A minibinder for an archaeal phosphoglycerate mutase

The starting design is a 63-residue minibinder modelled against a phosphoglycerate mutase from unclassified Euryarchaeota. Its fourth strand runs alongside a strand of the target, while a loop and the other strands cover neighbouring loops and a helix. All structures and effects described here come from comparing computed models, not from measurement.

Target sequence: MTTLVLIRHGEIQRPTDTSNFDPAPLTDRGRSQVEGLVDHWPADPPKVLYASPLLRAIQSAQVLGDRFGLPTIINPCLREWAADATGIPQPEYVALEDRAWADLAWVPPSGESLAALGPRARSCLEAIAQAHPGETVAVVGHGTHFSVVTAELRGVRPTEEYKASIGFAHAAILASGSSLRLVRDFARYGPAV

Starting design: MEKILDSLPFQFYTLGKNYEIEIYRDEDGKTYKLEIINKKTGKYTEFYFIYDESKNQFILIKK

Here is the predicted structure of the unmutated complex.
Amino acid sequence: MTTLVLIRHGEIQRPTDTSNFDPAPLTDRGRSQVEGLVDHWPADPPKVLYASPLLRAIQSAQVLGDRFGLPTIINPCLREWAADATGIPQPEYVALEDRAWADLAWVPPSGESLAALGPRARSCLEAIAQAHPGETVAVVGHGTHFSVVTAELRGVRPTEEYKASIGFAHAAILASGSSLRLVRDFARYGPAV
Amino acid sequence: MEKILDSLPFQFYTLGKNYEIEIYRDEDGKTYKLEIINKKTGKYTEFYFIYDESKNQFILIKK
Repeated sequence: MTTLVLIRHGEIQRPTDTSNFDPAPLTDRGRSQVEGLVDHWPADPPKVLYASPLLRAIQSAQVLGDRFGLPTIINPCLREWAADATGIPQPEYVALEDRAWADLAWVPPSGESLAALGPRARSCLEAIAQAHPGETVAVVGHGTHFSVVTAELRGVRPTEEYKASIGFAHAAILASGSSLRLVRDFARYGPAV
Repeated sequence: MEKILDSLPFQFYTLGKNYEIEIYRDEDGKTYKLEIINKKTGKYTEFYFIYDESKNQFILIKK
């Protein structure tokens, strides 16, 4: 049985003039949030560390890697969902995002549907678990990505409310035997910063 | 290091007009550098990785 610790990245420096957060770095507070999780780690120490290719996830994973002495393995399938991949202004992005949550099968013009995210996210985590039988694996990723796969493991419809409840440096615990199951839903383990 | 063309598998960033992203490959054919440049501020982030083509995975390394 493999244990996956899913971690949402720390707080980022949000750009004000674009919806594109891909190159946005962690804030000092974001780094501290991840350090707090490491100091109050909710499982066995990880033997393996994965991250999304996005800067905020890489920087969060570097905090874990420095503490646990692990290299960071980057898997593209951990990439965050996007309603738009062209960098449109924030108000326009929010409108596409609202529509995507209202109709999970709706495919945005230059993005991905939330229905398409589900299989990608589940297949990604299953492959990671299968590669590391009997180990504890840390996986640094994103709110929407993790919220959709976690909702599906609970047998419920993904919702924007659940996604919004996953805070920076929150962690969830999955177990993988014959299939993935949610052992402990997302929670904060370090002090509030 | 040699700047490589914008090619797969490195097209996982949405660019937008405020950032420049450049990828370079070392002469060893395995080590890559990703540079992220905020064009408005000039702030500059870089990291290095090894690409495992068989698994489509990148391994972050320290330089």

Binder Phe58 and Leu60 form backbone hydrogen bonds with target Ile74 and Thr72, flanked by binder Gln57 bonding to target Asn75 and binder Lys62 pairing with target Asp66. Binder Phe12 and Tyr13 lie against target Pro53, and binder Tyr19, Ile36 and Phe47 cover a nonpolar patch formed by target Pro23, Leu55 and Ile58. Each trial edits the parent sequence, the best binder so far, and is compared with it.

The first trial, Lys62→Tyr, is predicted to be highly damaging. Lysine, in the loop after the binder's fourth strand, forms a salt bridge with target Asp66, which neutral tyrosine cannot reproduce. The variant has no reliable bound arrangement, suggesting that this charge pair helps to position the binder.

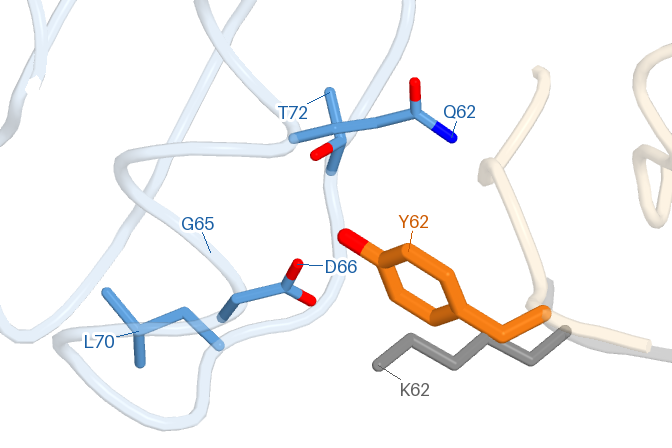
Lys62→Tyr near target Gln62 and Asp66, with the old side chain in gray, the new one in orange and target residues in blue. Here and below, any dashes link polar atoms that lie close in one sampled model; a bond that most other predictions lack is treated as absent in the text.

Tyr19→Asn/Lys62→Asn ranks worse than the parent sequence. In the binder's first strand, Asn19 gives up the tyrosine's packing on target Pro23, while Asn62 only grazes target Gln62 and Asp66. The binder shifts, and its Phe12 loses a backbone hydrogen bond to target Arg79. Either the missing ring or the missing charge could be responsible.

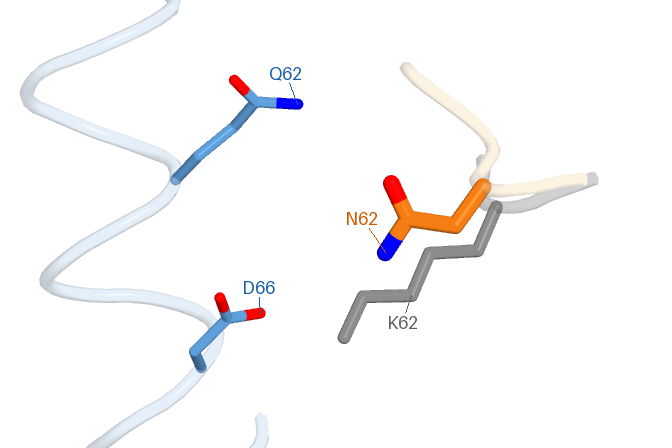
Lys62→Asn with target Gln62 and Asp66.

Gln57→Leu/Leu60→His, both in the fourth strand, gives a poorer predicted binder. Leu57 still rests on target Ile73 and Asn75 but cannot hydrogen-bond to the latter. His60 keeps the strand pairing and gains a hydrogen bond to target Gln62, but no longer packs against target Thr72. The new polar contact apparently fails to offset these losses.

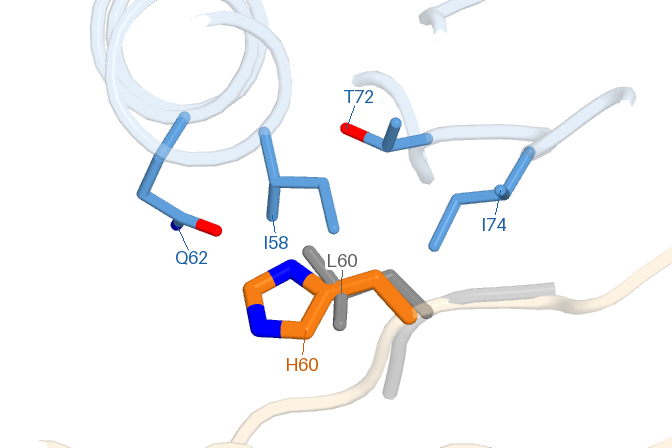
Leu60→His among target Ile58, Gln62, Thr72 and Ile74.

Leu15→Ser/Tyr19→Trp is predicted to improve binding and becomes the parent sequence. Tyrosine packs only on target Pro23, whereas tryptophan extends over Ala24 and Pro25 as well. Proline rings make good partners for a broad aromatic face, so this is a plausible source of the gain, although the edits are not separated. In the binder loop, Leu15 only brushes target Asn20, and serine makes no persistent contact.

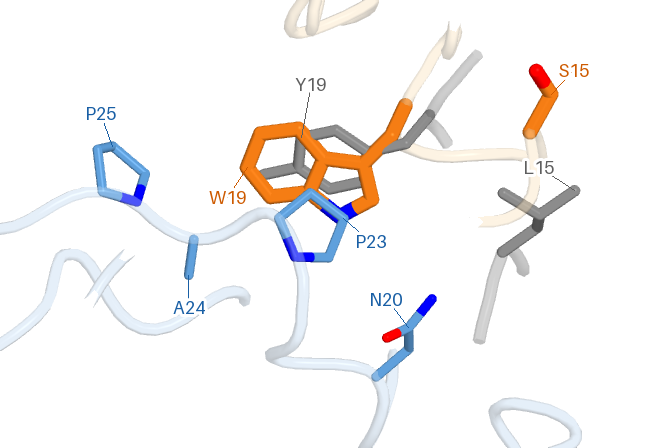
Leu15→Ser/Tyr19→Trp with target Asn20, Pro23, Ala24 and Pro25.

Asn18→Lys/Leu60→Tyr ranks far worse. The loop residue Asn18 hydrogen-bonds to target Asp17, whereas lysine, despite its complementary charge, merely lies against target Thr18. Tyr60 retains the leucine's contacts, but binder Gln57 loses hold of target Asn75, and binder Lys40 loses a salt bridge to target Asp17. The larger ring may disturb the seating of the strand, though the loop edit could matter as much.

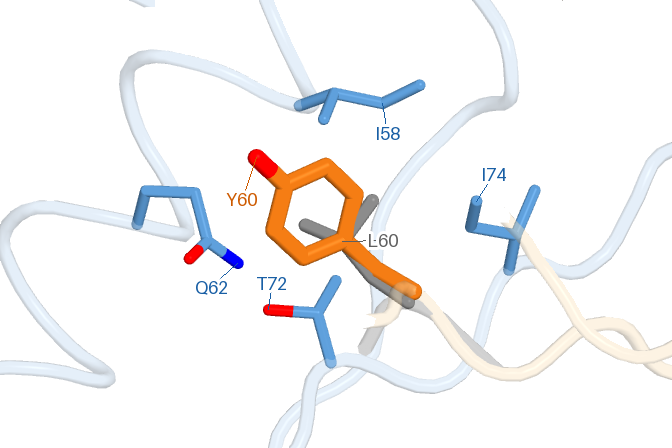
Leu60→Tyr among target Ile58, Gln62, Thr72 and Ile74.

Phe58→Tyr is predicted to be tolerated, ranking about level with the parent sequence, which is retained. Both residues pair with the backbone of target Ile74 and pack against Ile74 and Pro76. The shared ring seems to do the work, and the hydroxyl finds no partner on the target.

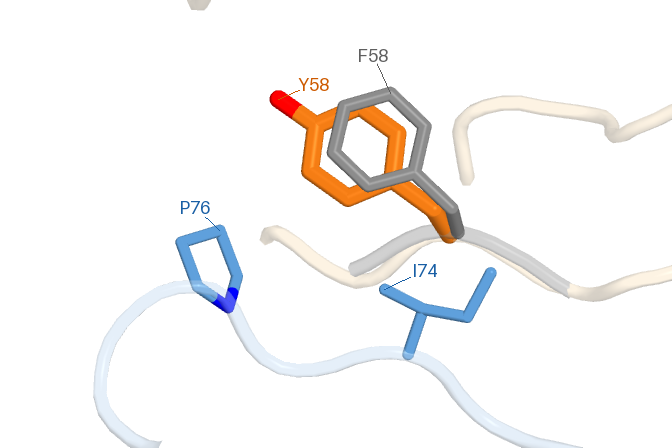
Phe58→Tyr beside target Ile74 and Pro76.

Tyr13→His/Trp19→Val is predicted to impair binding severely. Binder Tyr13 packs against target Asp22, Pro23 and Leu54 and hydrogen-bonds to the backbone of target Pro53 and Leu55. The shorter histidine loses those bonds and touches only target Asp22 and Ala85, while Val19 reaches only target Pro23. Both side chains are probably too small to span their sites.

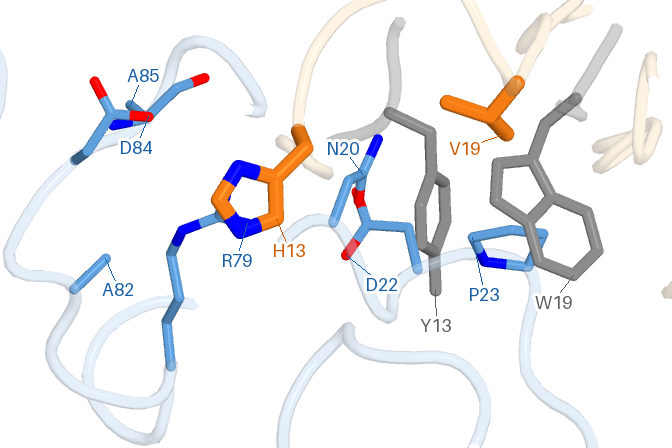
Tyr13→His/Trp19→Val near target Asp22, Pro23 and Ala85.

Phe12→Asp/Tyr13→Leu yields a much poorer predicted binder. Asp12 leaves target Pro53, where phenylalanine packs, and instead lies against target Arg79 with a backbone hydrogen bond but no salt bridge. Leu13 still touches target Asp22 and Leu54 but has no hydroxyl to offer the target backbone. Binder Pro9 and Phe10 pick up contacts, which evidently do not replace what the original aromatic pair provides.

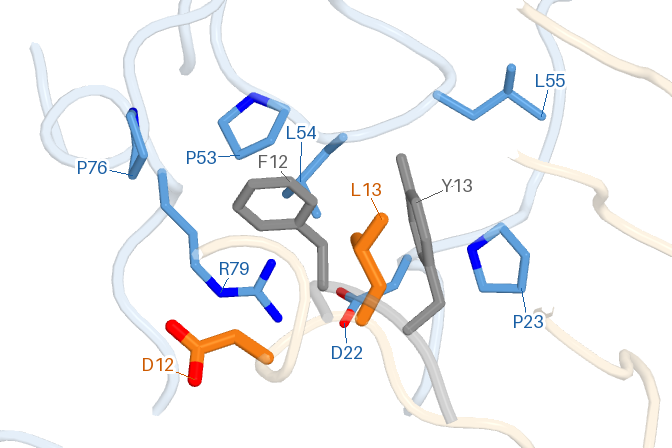
Phe12→Asp/Tyr13→Leu near target Asp22, Pro53, Leu54 and Arg79.

With Tyr13→Glu/Leu60→Phe, the design ranks far below the parent sequence. No dependable pose emerges, so the new contacts cannot be described. Glutamate would bring a negative charge close to target Asp22 in place of the hydrogen-bonded ring, and phenylalanine would add bulk where leucine fits against target Ile58, Gln62 and Thr72. Either might unseat the binder.

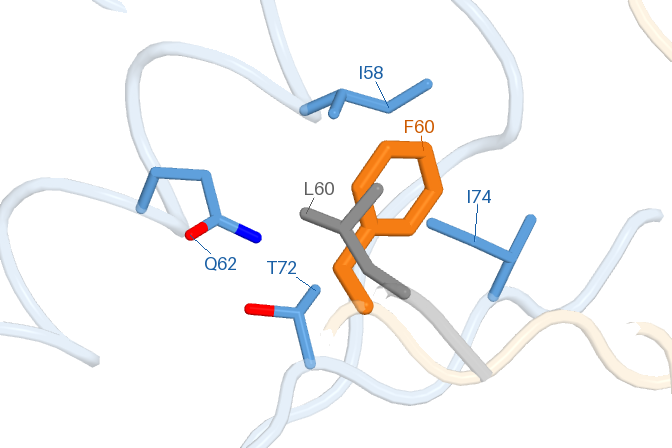
Leu60→Phe with target Ile58, Gln62, Thr72 and Ile74.

Lys43→Gln is predicted to be advantageous and is carried forward. This position in the binder's third strand lies at the rim of the interface, where lysine makes no lasting contact and glutamine only skims target Gln13 and Pro25. Such faint contacts do not readily explain the gain.

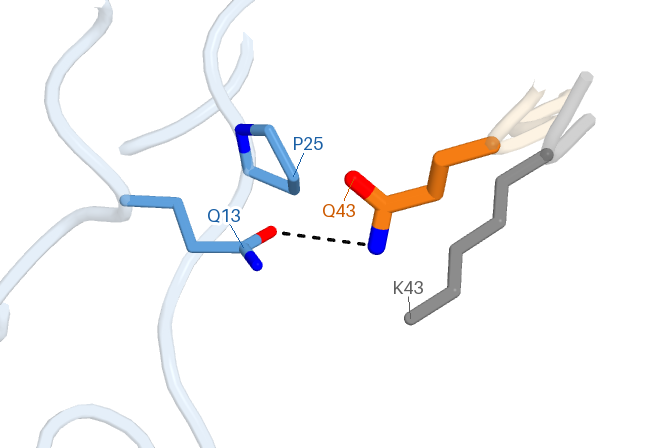
Lys43→Gln near target Gln13 and Pro25.

Tyr13→Met/Trp19→Phe ranks worse. Methionine preserves much of the tyrosine's packing but not its hydrogen bonds to the target backbone. In the current parent sequence, Trp19 covers target Pro15, Pro23 and Ala24 and hydrogen-bonds to the backbone of target Asn20; phenylalanine, which lacks the indole NH, keeps only Pro23. Although binder Thr14 gains hydrogen bonds to target Asn20 and Asp22, purely nonpolar replacements seem insufficient for this pair.

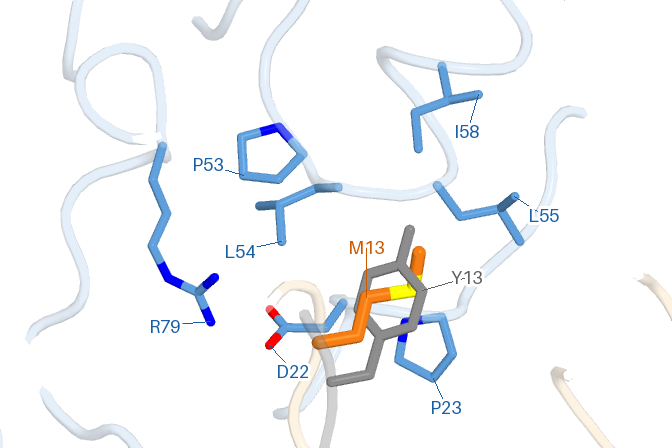
Tyr13→Met among target Asp22, Pro23, Pro53, Leu54 and Leu55.

Ile59→Val is predicted to be strongly damaging. Both residues, located between the binder's strand-pairing positions, make only marginal contact with target Pro71 and Thr72. The contacts therefore do not account for the result; the extra methyl group of isoleucine may support the binder's own structure.

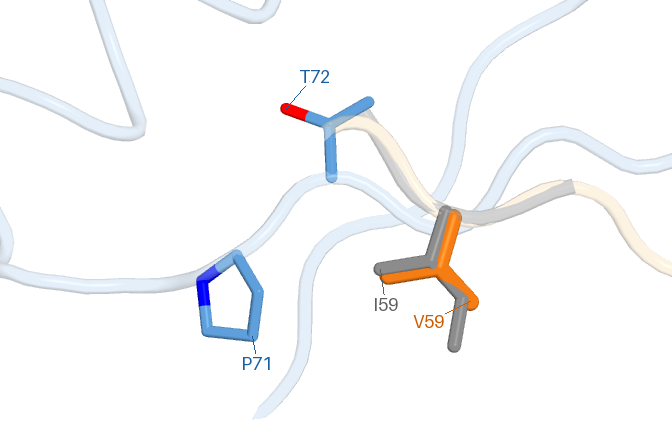
Ile59→Val beside target Pro71 and Thr72.

Pro9→Ser/Thr14→Lys gives a better predicted binder and is adopted as the parent sequence. Neither proline nor serine, in the binder's short helix, has a stable target contact, and Lys14 gives up what is by now only a light touch of threonine on target Asn20. Nearby, binder Gln11 gains packing on target Pro76. The benefit may be indirect, arising from an adjustment of the helix and loop, and cannot be assigned to either edit.

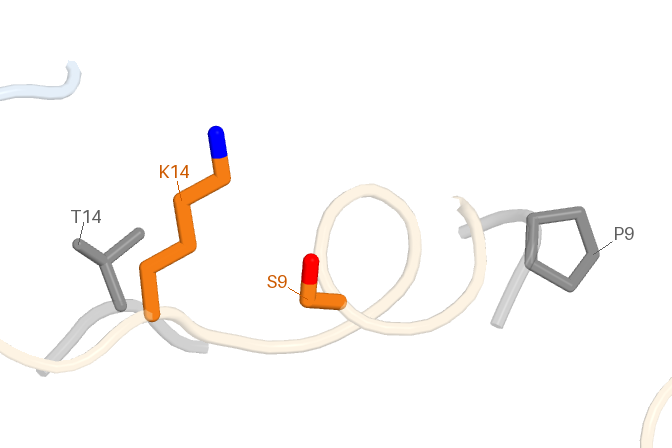
Pro9→Ser/Thr14→Lys, with no target residue close enough to be drawn.

Trp19→Tyr/Phe47→Leu is predicted to impair binding greatly. Restoring tyrosine shrinks the contact to target Pro23 and removes the hydrogen bond to target Asn20. In the third strand, Leu47 still meets target Leu55 and Ile58, though with a smaller side chain, and binder Gln57 and Phe58 lose touch with target Asn75 and Pro76, respectively. The result is consistent with a preference for tryptophan, but the leucine may contribute.

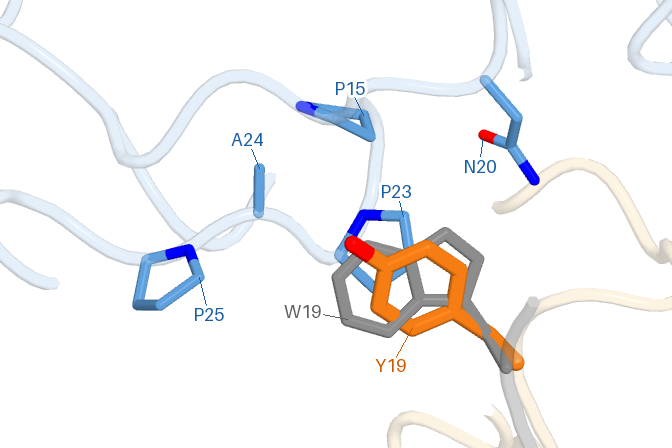
Trp19→Tyr with target Pro15, Asn20, Pro23 and Ala24.

Lys3→Glu/Leu8→Met ranks much worse. Neither original residue, near the binder's N-terminus, contacts the target consistently, and of the replacements only Met8 grazes it, at Pro53. Nevertheless the binder moves: its Gln11 loses target Pro76 and Arg79, and its Phe12 comes off target Pro53. These positions may help to hold the helix and adjoining loop in place.

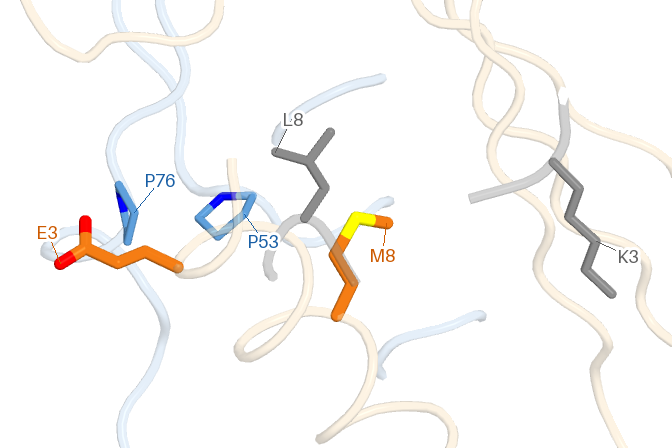
Lys3→Glu/Leu8→Met near target Pro53 and Pro76, with the old binder laid onto the new pose.

Leu8→Met alone also gives a poorer predicted binder, though by a smaller margin. Neither side chain engages the target steadily, so the cause may lie in how the helix packs within the binder. The comparison suggests that the charge reversal at binder position 3 deepens the loss in the preceding trial.

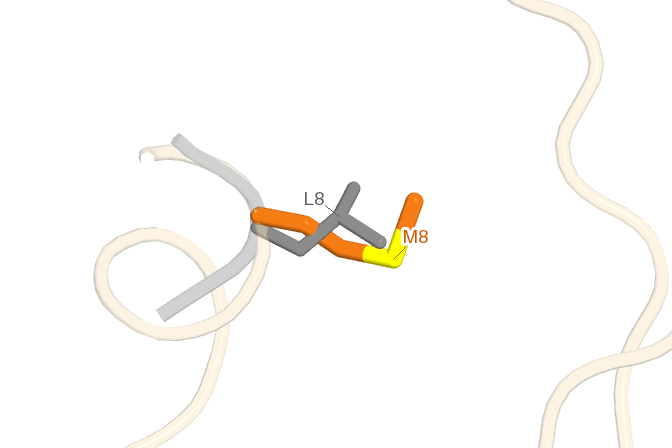
Leu8→Met, with no target residue near enough to be shown.

The best design carries Pro9→Ser/Thr14→Lys/Leu15→Ser/Tyr19→Trp/Lys43→Gln. It ranks far better than the starting design, and its interface is predicted with confidence.

Final design: MEKILDSLSFQFYKSGKNWEIEIYRDEDGKTYKLEIINKKTGQYTEFYFIYDESKNQFILIKK

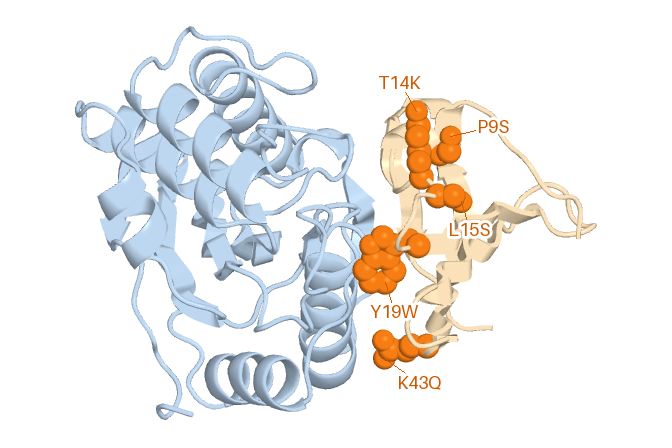
The final complex, with the target in pale blue, the binder in pale orange and side chains that differ from the start as orange spheres.

For this target, the predictions favor large aromatic side chains that can also donate a hydrogen bond: binder Tyr13 against the backbone of target Pro53 and Leu55, and binder Trp19 across the proline-rich loop around target Pro23. Binder Phe12, Ile36 and Phe47 supply nonpolar packing on target Pro53, Pro23, Leu55 and Ile58. Along the paired strand, the models favor glutamine at binder position 57 for target Asn75, phenylalanine or tyrosine at 58, isoleucine at 59 and leucine at 60, followed by Lys62 opposite target Asp66.

The predictions argue against smaller residues at binder positions 13 and 19, rings at 60 and loss of the positive charge at 62, although most of this evidence comes from paired edits. Positions with little target contact also matter: the models favor keeping binder Leu8 and Ile59, and prefer Gln43 and the Ser9/Lys14 pair at the margins of the interface.